How does a small helical protein grip a surface where a few hydrophobic side chains lie scattered among polar and charged ones? Each polar group it covers gives up water and needs a new partner. That is the problem at this site on a bacterial (S)-ureidoglycine aminohydrolase cupin domain-containing protein, the target of a 69-residue minibinder. All structures and effects on binding here are computed, not measured.

Target sequence: MIMKIIKKNQVEKVKNSHTCMVMEYPLRDTEINGAIAEILGRYPHEGWIMNMICKELVYVLSGKVDLAVLGKKVKLEEGDEAIIMPKEKFYWEGRCKLFIACTPAWCSSQYKEEV

Starting binder: QEMSEEEEEAIEALRRRVRRLLRRLIRKAEKEGKEGEARMARRQLRESARFDKAELERAKEGVEINLAQ

In silico complex, binder last:
Amino acid sequence: MIMKIIKKNQVEKVKNSHTCMVMEYPLRDTEINGAIAEILGRYPHEGWIMNMICKELVYVLSGKVDLAVLGKKVKLEEGDEAIIMPKEKFYWEGRCKLFIACTPAWCSSQYKEEV
Amino acid sequence: QEMSEEEEEAIEALRRRVRRLLRRLIRKAEKEGKEGEARMARRQLRESARFDKAELERAKEGVEINLAQ
């Protein structure tokens, strides 16, 4: 059993789009991982995204955001939490910072866009 | 002393297969105009050079599901 640590100066910044910057923590575990996302508008810019495999647990660290999932739109603010299930199409719209954990660990090959 | 030569060869074969699948995913995403998918898949292709066995197996699962869509 080995604890895995990523310090904040080791994070990898990934620009998902003009409206979404992600700070990834490369813990290299296959069963769970986490990230911080900043949303500055609508992400994706158009259409929907989904995870084909992962549950996505989201906690709002700051700001306010709308989460649209399967035709429902919910307003979230600092302190709120949601789980987005696999194969649920969603988008974000707002200005916020999110903590995100995925299980199993998120990988980009299972990510899908729908226009 | 943790892995045999045969195990190392199997992992490299798996890596090559995963990388071929990722290249297919990239081409599919580009053809469909899904720029976010393509960019993320290209990133994973670069990272796969250093994946361990568990990471390769996870990546393979994700690519296969994505390509089946």

The starting binder has no reliably predicted position on the target, so its contacts are unknown. After L to E at position 25 in helix 1 and A to R at position 54 in helix 3, how well is it predicted to bind?

Result: Probably less well than before. The variant cannot be placed either, so contacts offer no explanation.

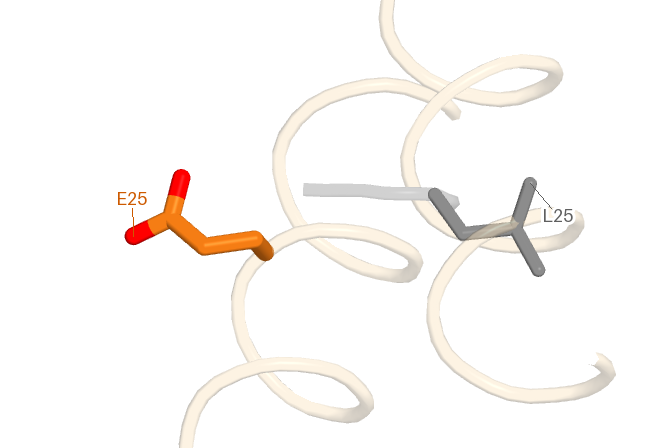
L to E at position 25, with the old binder overlaid on the new pose, the old side chain gray and the new orange; target residues, blue elsewhere, are too distant to appear. In every panel, a dashed line is a polar contact in that particular model; the description keeps to bonds found in a majority of the models.

Does E to N at position 37, in helix 2, disrupt the starting binder's modelled association with the target?

Result: No, predicted association is about the same, and the binder's position remains uncertain.

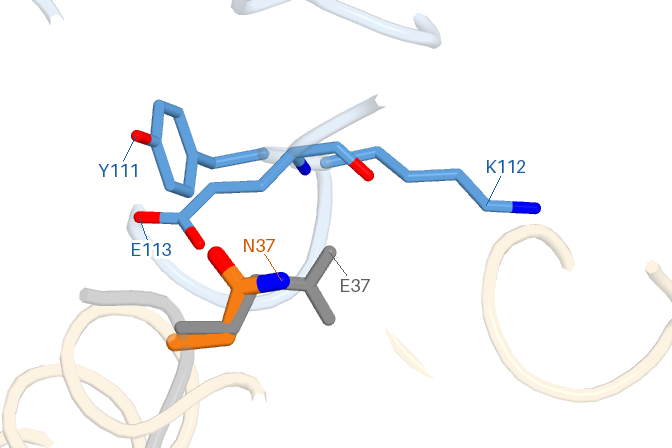
E to N at position 37, with target Y111, K112 and E113.

Do E to V at position 61 and V to Y at position 63, both in helix 3, help, hurt or make no difference?

Result: Together they hurt predicted binding. Without a dependable model of the complex, the cause is unclear.

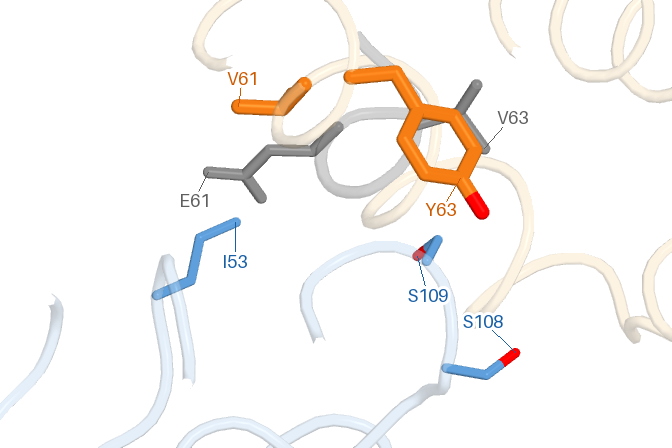
E to V at position 61 and V to Y at position 63, with target I53, S108 and S109.

Does the variant with G to Q at position 62, in helix 3, retain less predicted affinity than the starting binder?

Result: No, it retains about the same, and still finds no definite seat on the target.

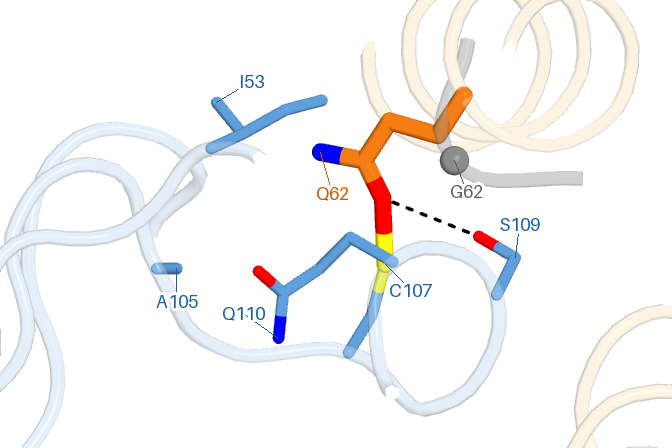
G to Q at position 62, with target I53, C107 and Q110.

After G to H at position 62 instead, how well is the binder expected to bind?

Result: Probably about as well as before. H62 can be placed against target I53, C107 and Q110, but these contacts bring no clear gain, and the substitution is not kept.

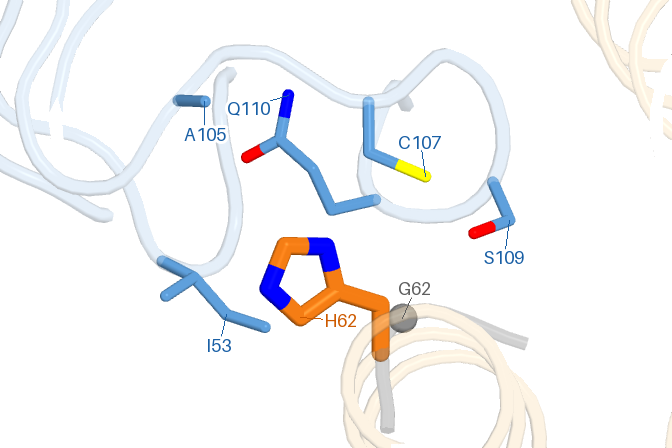
G to H at position 62, with target I53, C107 and Q110.

Does Q to F at position 44, in helix 2, disrupt the starting binder's association with the target?

Result: Yes, predicted association weakens. Phenylalanine lacks glutamine's side-chain hydrogen bonding, but the model is too uncertain to show whether that matters.

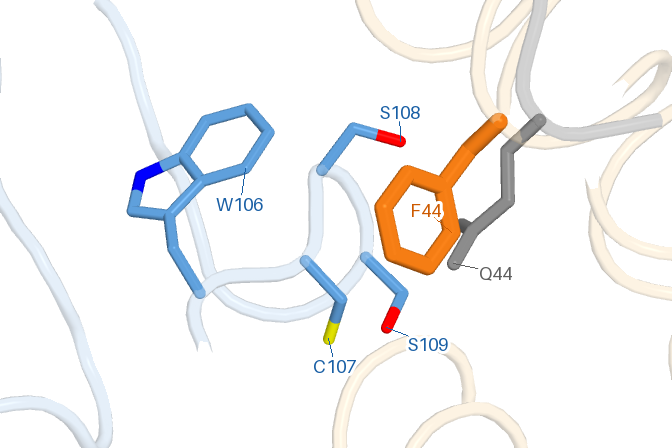
Q to F at position 44, with target W106, C107, S108 and S109.

In helix 3 of the starting binder, are R to Q at position 58 and E to K at position 61 helpful, harmful or neutral?

Result: They help predicted binding greatly, and this becomes the best design so far. Q58 hydrogen-bonds to the backbone of target T30 and A105 and rests against T30 and C107, while K61 lies against target I53. A neutral amide that both donates and accepts hydrogen bonds may suit this spot better than a long, charged arginine, although neither substitution is tested alone.

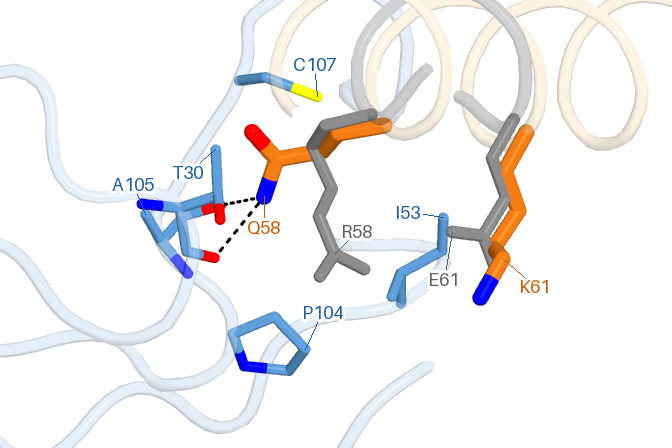
R to Q at position 58 and E to K at position 61, with target T30, I53, A105 and C107.

Binder E37 lies along target Y111, K112 and E113, forming a salt bridge with K112 and a hydrogen bond to the E113 backbone. The backbone of binder A59 bonds to target S109. With E to I at position 37 and A to E at position 59, is less predicted affinity retained?

Result: Yes, far less, and the binder's placement becomes unreliable. Isoleucine cannot replace glutamate's polar contacts, and E59 may crowd a close approach to the target.

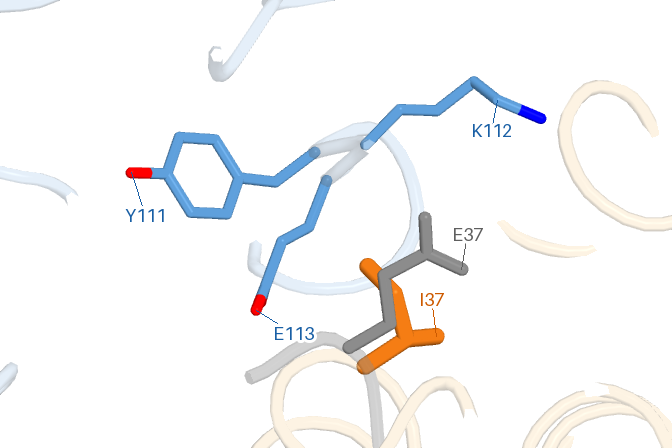
E to I at position 37, with target Y111, K112 and E113.

Binder M40, in helix 2, nestles against target W106, S108 and Y111, while Q58 bonds to the target backbone. After M to A at position 40 and Q to P at position 58, how well is the binder predicted to bind?

Result: Probably far less well, with no trustworthy arrangement on the target. Alanine removes most of a hydrophobic side chain, while proline removes the amide and may distort helix 3. Either could be responsible.

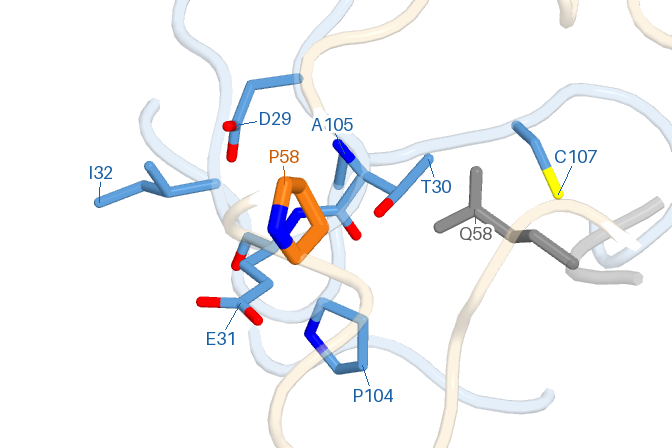
Q to P at position 58, overlaid on the earlier pose, with target T30, A105 and C107.

Binder L25 and A54 only graze target S109 and T30, respectively. R39 hydrogen-bonds to the target's N16 backbone, and N66 to its S109 and Y111 backbone and to K112. Do L to D at position 25, R to S at position 39, A to N at position 54 and N to Y at position 66 disrupt association?

Result: Yes, predicted association is severely disrupted, and contacts can no longer be assigned. Lost hydrogen bonds may contribute, and a charge in place of leucine could unsettle the binder's fold.

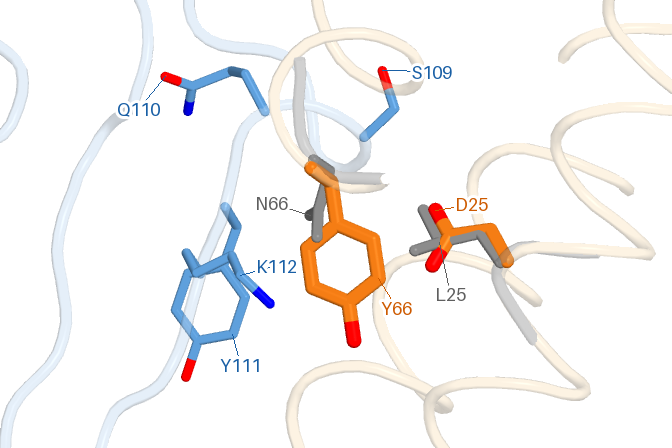
N to Y at position 66 and L to D at position 25, overlaid on the earlier pose, with target S109 through K112.

Does E to Q at position 37, where glutamate pairs with target K112 and bonds to the E113 backbone, help, hurt or make no difference?

Result: It helps predicted binding and is carried forward. Q37 gives up the salt bridge but hydrogen-bonds to the backbone of both target Y111 and E113, and its own backbone bonds to E113. The likely advantage is that an amide can donate to a backbone carbonyl, which a carboxylate cannot. The similar asparagine made no difference earlier, but it is shorter and was tried before the binder had a defined position. Elsewhere, binder K28 moves away from the like charge of target K112, while N66 loses its bond to that lysine.

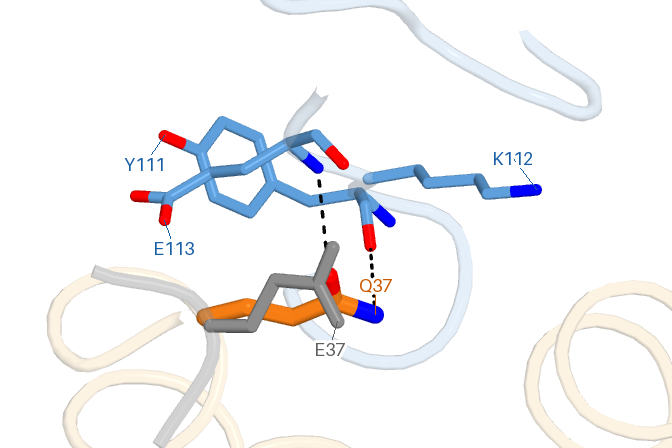
E to Q at position 37, with target Y111, K112 and E113.

In helix 3, E55 forms a salt bridge with target R28, and I65 sits against target M52 and I53. Does the variant with E to D at position 55 and I to S at position 65 retain less predicted affinity than the best design so far?

Result: Yes, it retains less. D55 has no consistent partner, and S65 touches only I53. Aspartate seems too short for the salt bridge, and serine too small and polar for the hydrophobic patch.

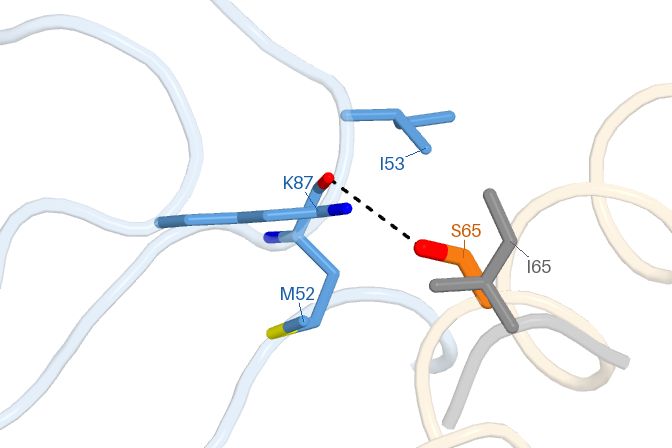
I to S at position 65, with target M52, I53 and K87.

Binder G36, in helix 2, just brushes target Y111 and E113, as A54 does target T30. After G to K at position 36 and A to M at position 54, how well is the binder expected to bind?

Result: Probably far less well. K36 gains hydrogen bonds to target Y43, Y111 and E113, while M54 still only skims T30. However, neighbouring Q37 loses its bonds to the Y111 and E113 backbone, suggesting that the lysine displaces contacts worth more than those it adds.

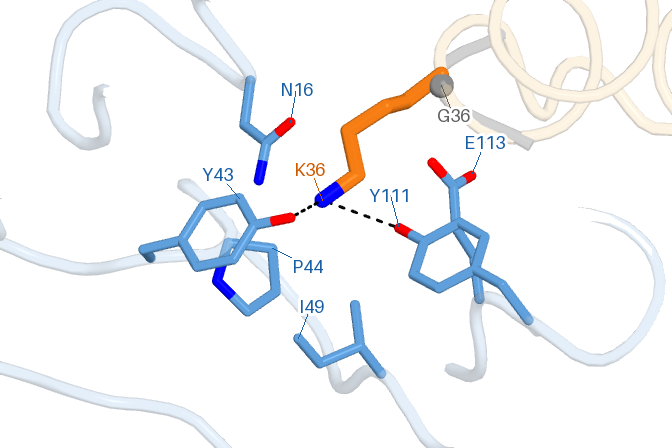
G to K at position 36, with target Y43, Y111 and E113.

Binder K34, in a loop, touches target E113 and bonds to its backbone, close to positively charged K112. Q37 holds the same strand, R43 forms salt bridges with target E12 and E24, and A54 grazes T30. Do K to A at position 34, Q to M at position 37, R to K at position 43 and A to Y at position 54 disrupt association?

Result: Yes, predicted association falls sharply, and the complex becomes ill-defined. Losing the Q37 amide is a plausible cause, though the four effects cannot be separated.

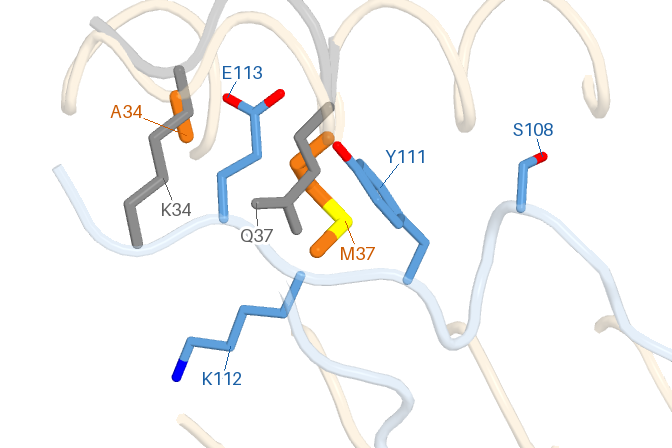
Q to M at position 37 and K to A at position 34, overlaid on the earlier pose, with target Y111, K112 and E113.

In helix 1, L22 scarcely reaches target S109 and E32 has no regular target partner. E55 pairs with target R28, and I65 covers target M52 and I53. Are L to E at position 22, E to I at position 32, E to W at position 55 and I to W at position 65 helpful, harmful or neutral?

Result: Very harmful to predicted binding, leaving no credible placement. Tryptophan cannot keep the salt bridge and may be too bulky at either position, while E22 could destabilize the fold.

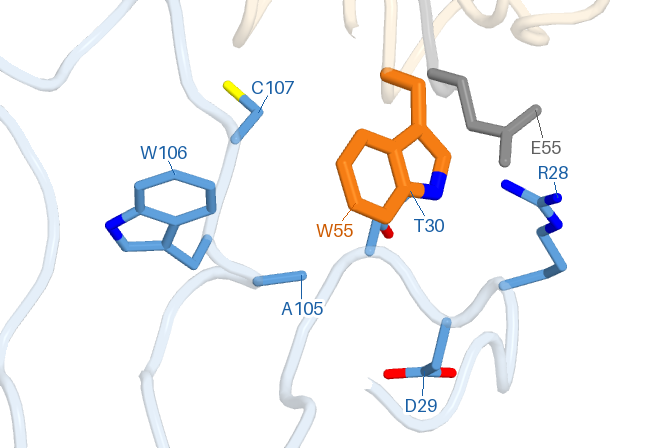
E to W at position 55, with target R28, D29 and T30.

Binder R43 pairs with target E12 and E24, and Q58 bonds to the backbone of target T30 and A105. With R to M at position 43 and Q to L at position 58, is less predicted affinity retained?

Result: Yes, the variant retains less. M43 meets target V14, and L58 fits against target T30, P104 and A105. These nonpolar contacts apparently fail to repay the lost salt bridges and hydrogen bonds.

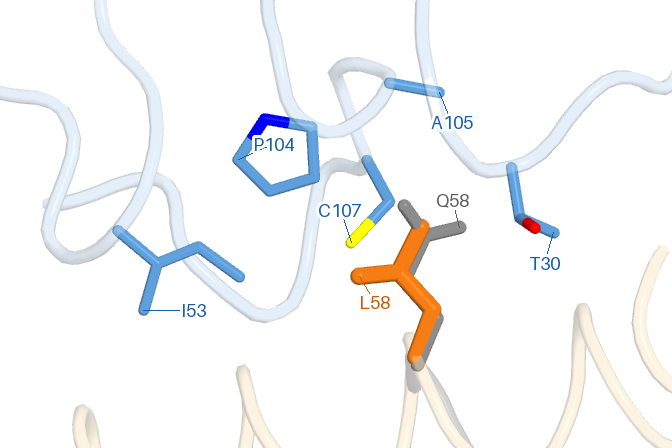
Q to L at position 58, with target T30, P104 and A105.

Binder K31 makes no lasting target contact, and K34 bonds to the target's E113 backbone near K112. Q44 and V63 both touch target S109, with Q44 also hydrogen-bonding to it. After K to A at position 31, K to L at position 34, Q to S at position 44 and V to A at position 63, how well is the binder predicted to bind?

Result: Probably better than before, and all four substitutions are kept. L34 leans on target V115, and S44 hydrogen-bonds to target S108 and the S109 backbone. A31 stays out of contact, and A63 hardly reaches S109. Binder M40 regains contact with S108, while K61 leaves I53. Less repulsion near K112 and a closer fit of the small serine may both contribute.

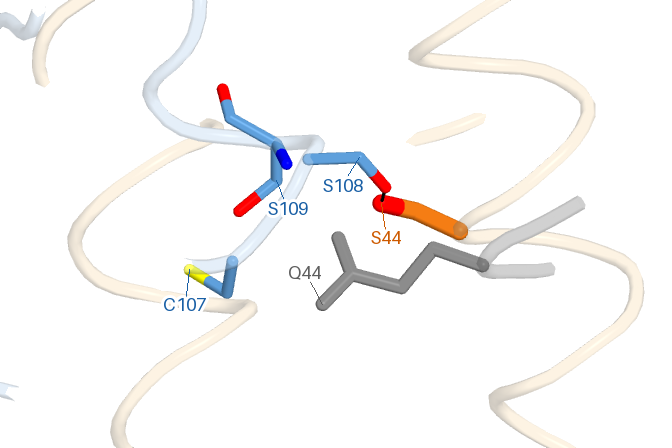
Q to S at position 44, with target C107, S108 and S109.

Binder L34 now touches target V115, and R39 bonds to the target's N16 backbone. Do L to Q at position 34 and R to K at position 39 disrupt association?

Result: No, predicted association is essentially unaffected, and the best design so far stands. Q34 bonds to the V115 backbone, and K39 to that of target K15 and N16. Binder Q37 loses its bond to the E113 backbone, perhaps offsetting these additions.

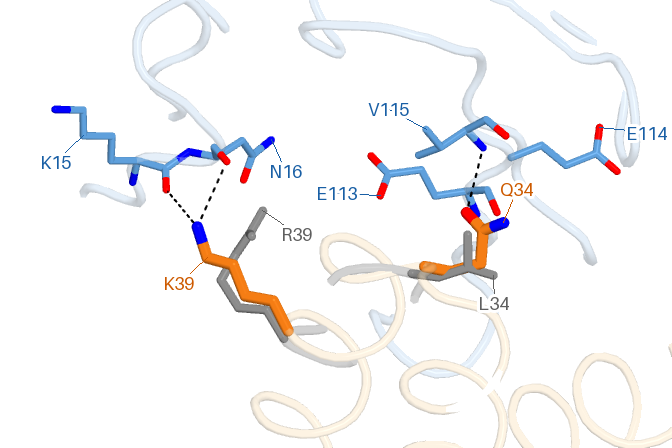
L to Q at position 34 and R to K at position 39, with target K15, N16 and V115.

Binder L34 contacts target V115, E55 pairs with target R28, A63 skims target S109, and N66 bonds to the target's S109 and Y111 backbone. Do L to R at position 34, E to Q at position 55, A to T at position 63 and N to L at position 66 help, hurt or make no difference?

Result: They hurt predicted binding badly. R34, Q55 and T63 make only glancing contact with target E114, R28 and S109, respectively. L66 lies against target M52, Q110 and K112 but cannot make asparagine's hydrogen bonds. Losing these and the salt bridge probably outweighs the new packing.

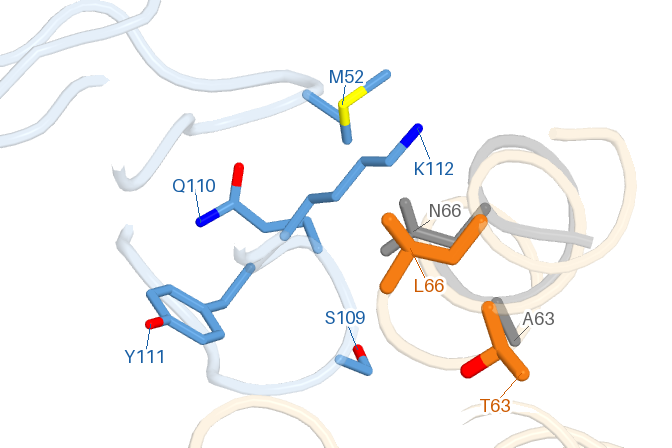
N to L at position 66 and A to T at position 63, with target M52 and S109 through K112.

Which design is best overall? It carries A31, L34, Q37, S44, Q58, K61 and A63, has a confidently modelled interface, and is predicted to bind far better than the start.

Final binder: QEMSEEEEEAIEALRRRVRRLLRRLIRKAEAEGLEGQARMARRSLRESARFDKAELEQAKKGAEINLAQ

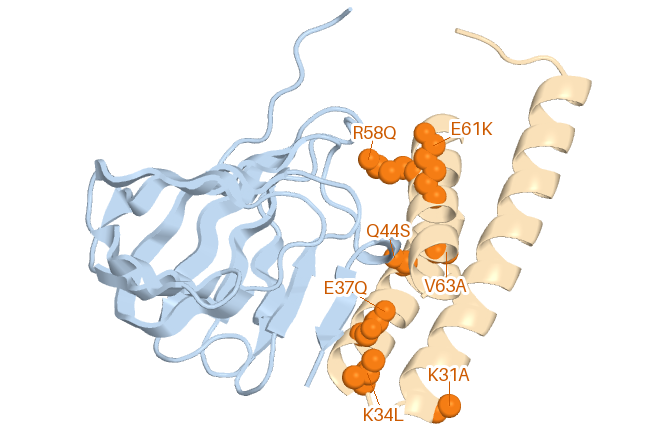
The final complex, with the target pale blue, the binder pale orange and side chains that differ from the start as orange spheres.

What does this target want from a binder? The predictions favor neutral polar side chains on helices 2 and 3 that hydrogen-bond to the target's backbone: Q37 at target E113, Q58 at T30 and A105, N66 at S109 and Y111, and the small S44 at S109. Only Q37's benefit is isolated by a single substitution; the rest is inferred from grouped changes.

Around these bonds, the models favor hydrophobic cover, with binder M40 on target W106 and Y111 and binder I65 on target M52 and I53. They also favor long, complementary charged side chains, with binder E55 facing target R28 and binder R43 facing target E24. Binder positions 34 and 39 appear more tolerant, accepting glutamine and lysine together.

The predictions argue against replacing the amides at binder positions 37, 58 and 66 with nonpolar groups, shrinking M40 or I65, shortening or neutralizing E55, and putting a long side chain at G36. Added contacts seem to be worth little here when they cost existing hydrogen bonds to the target's backbone.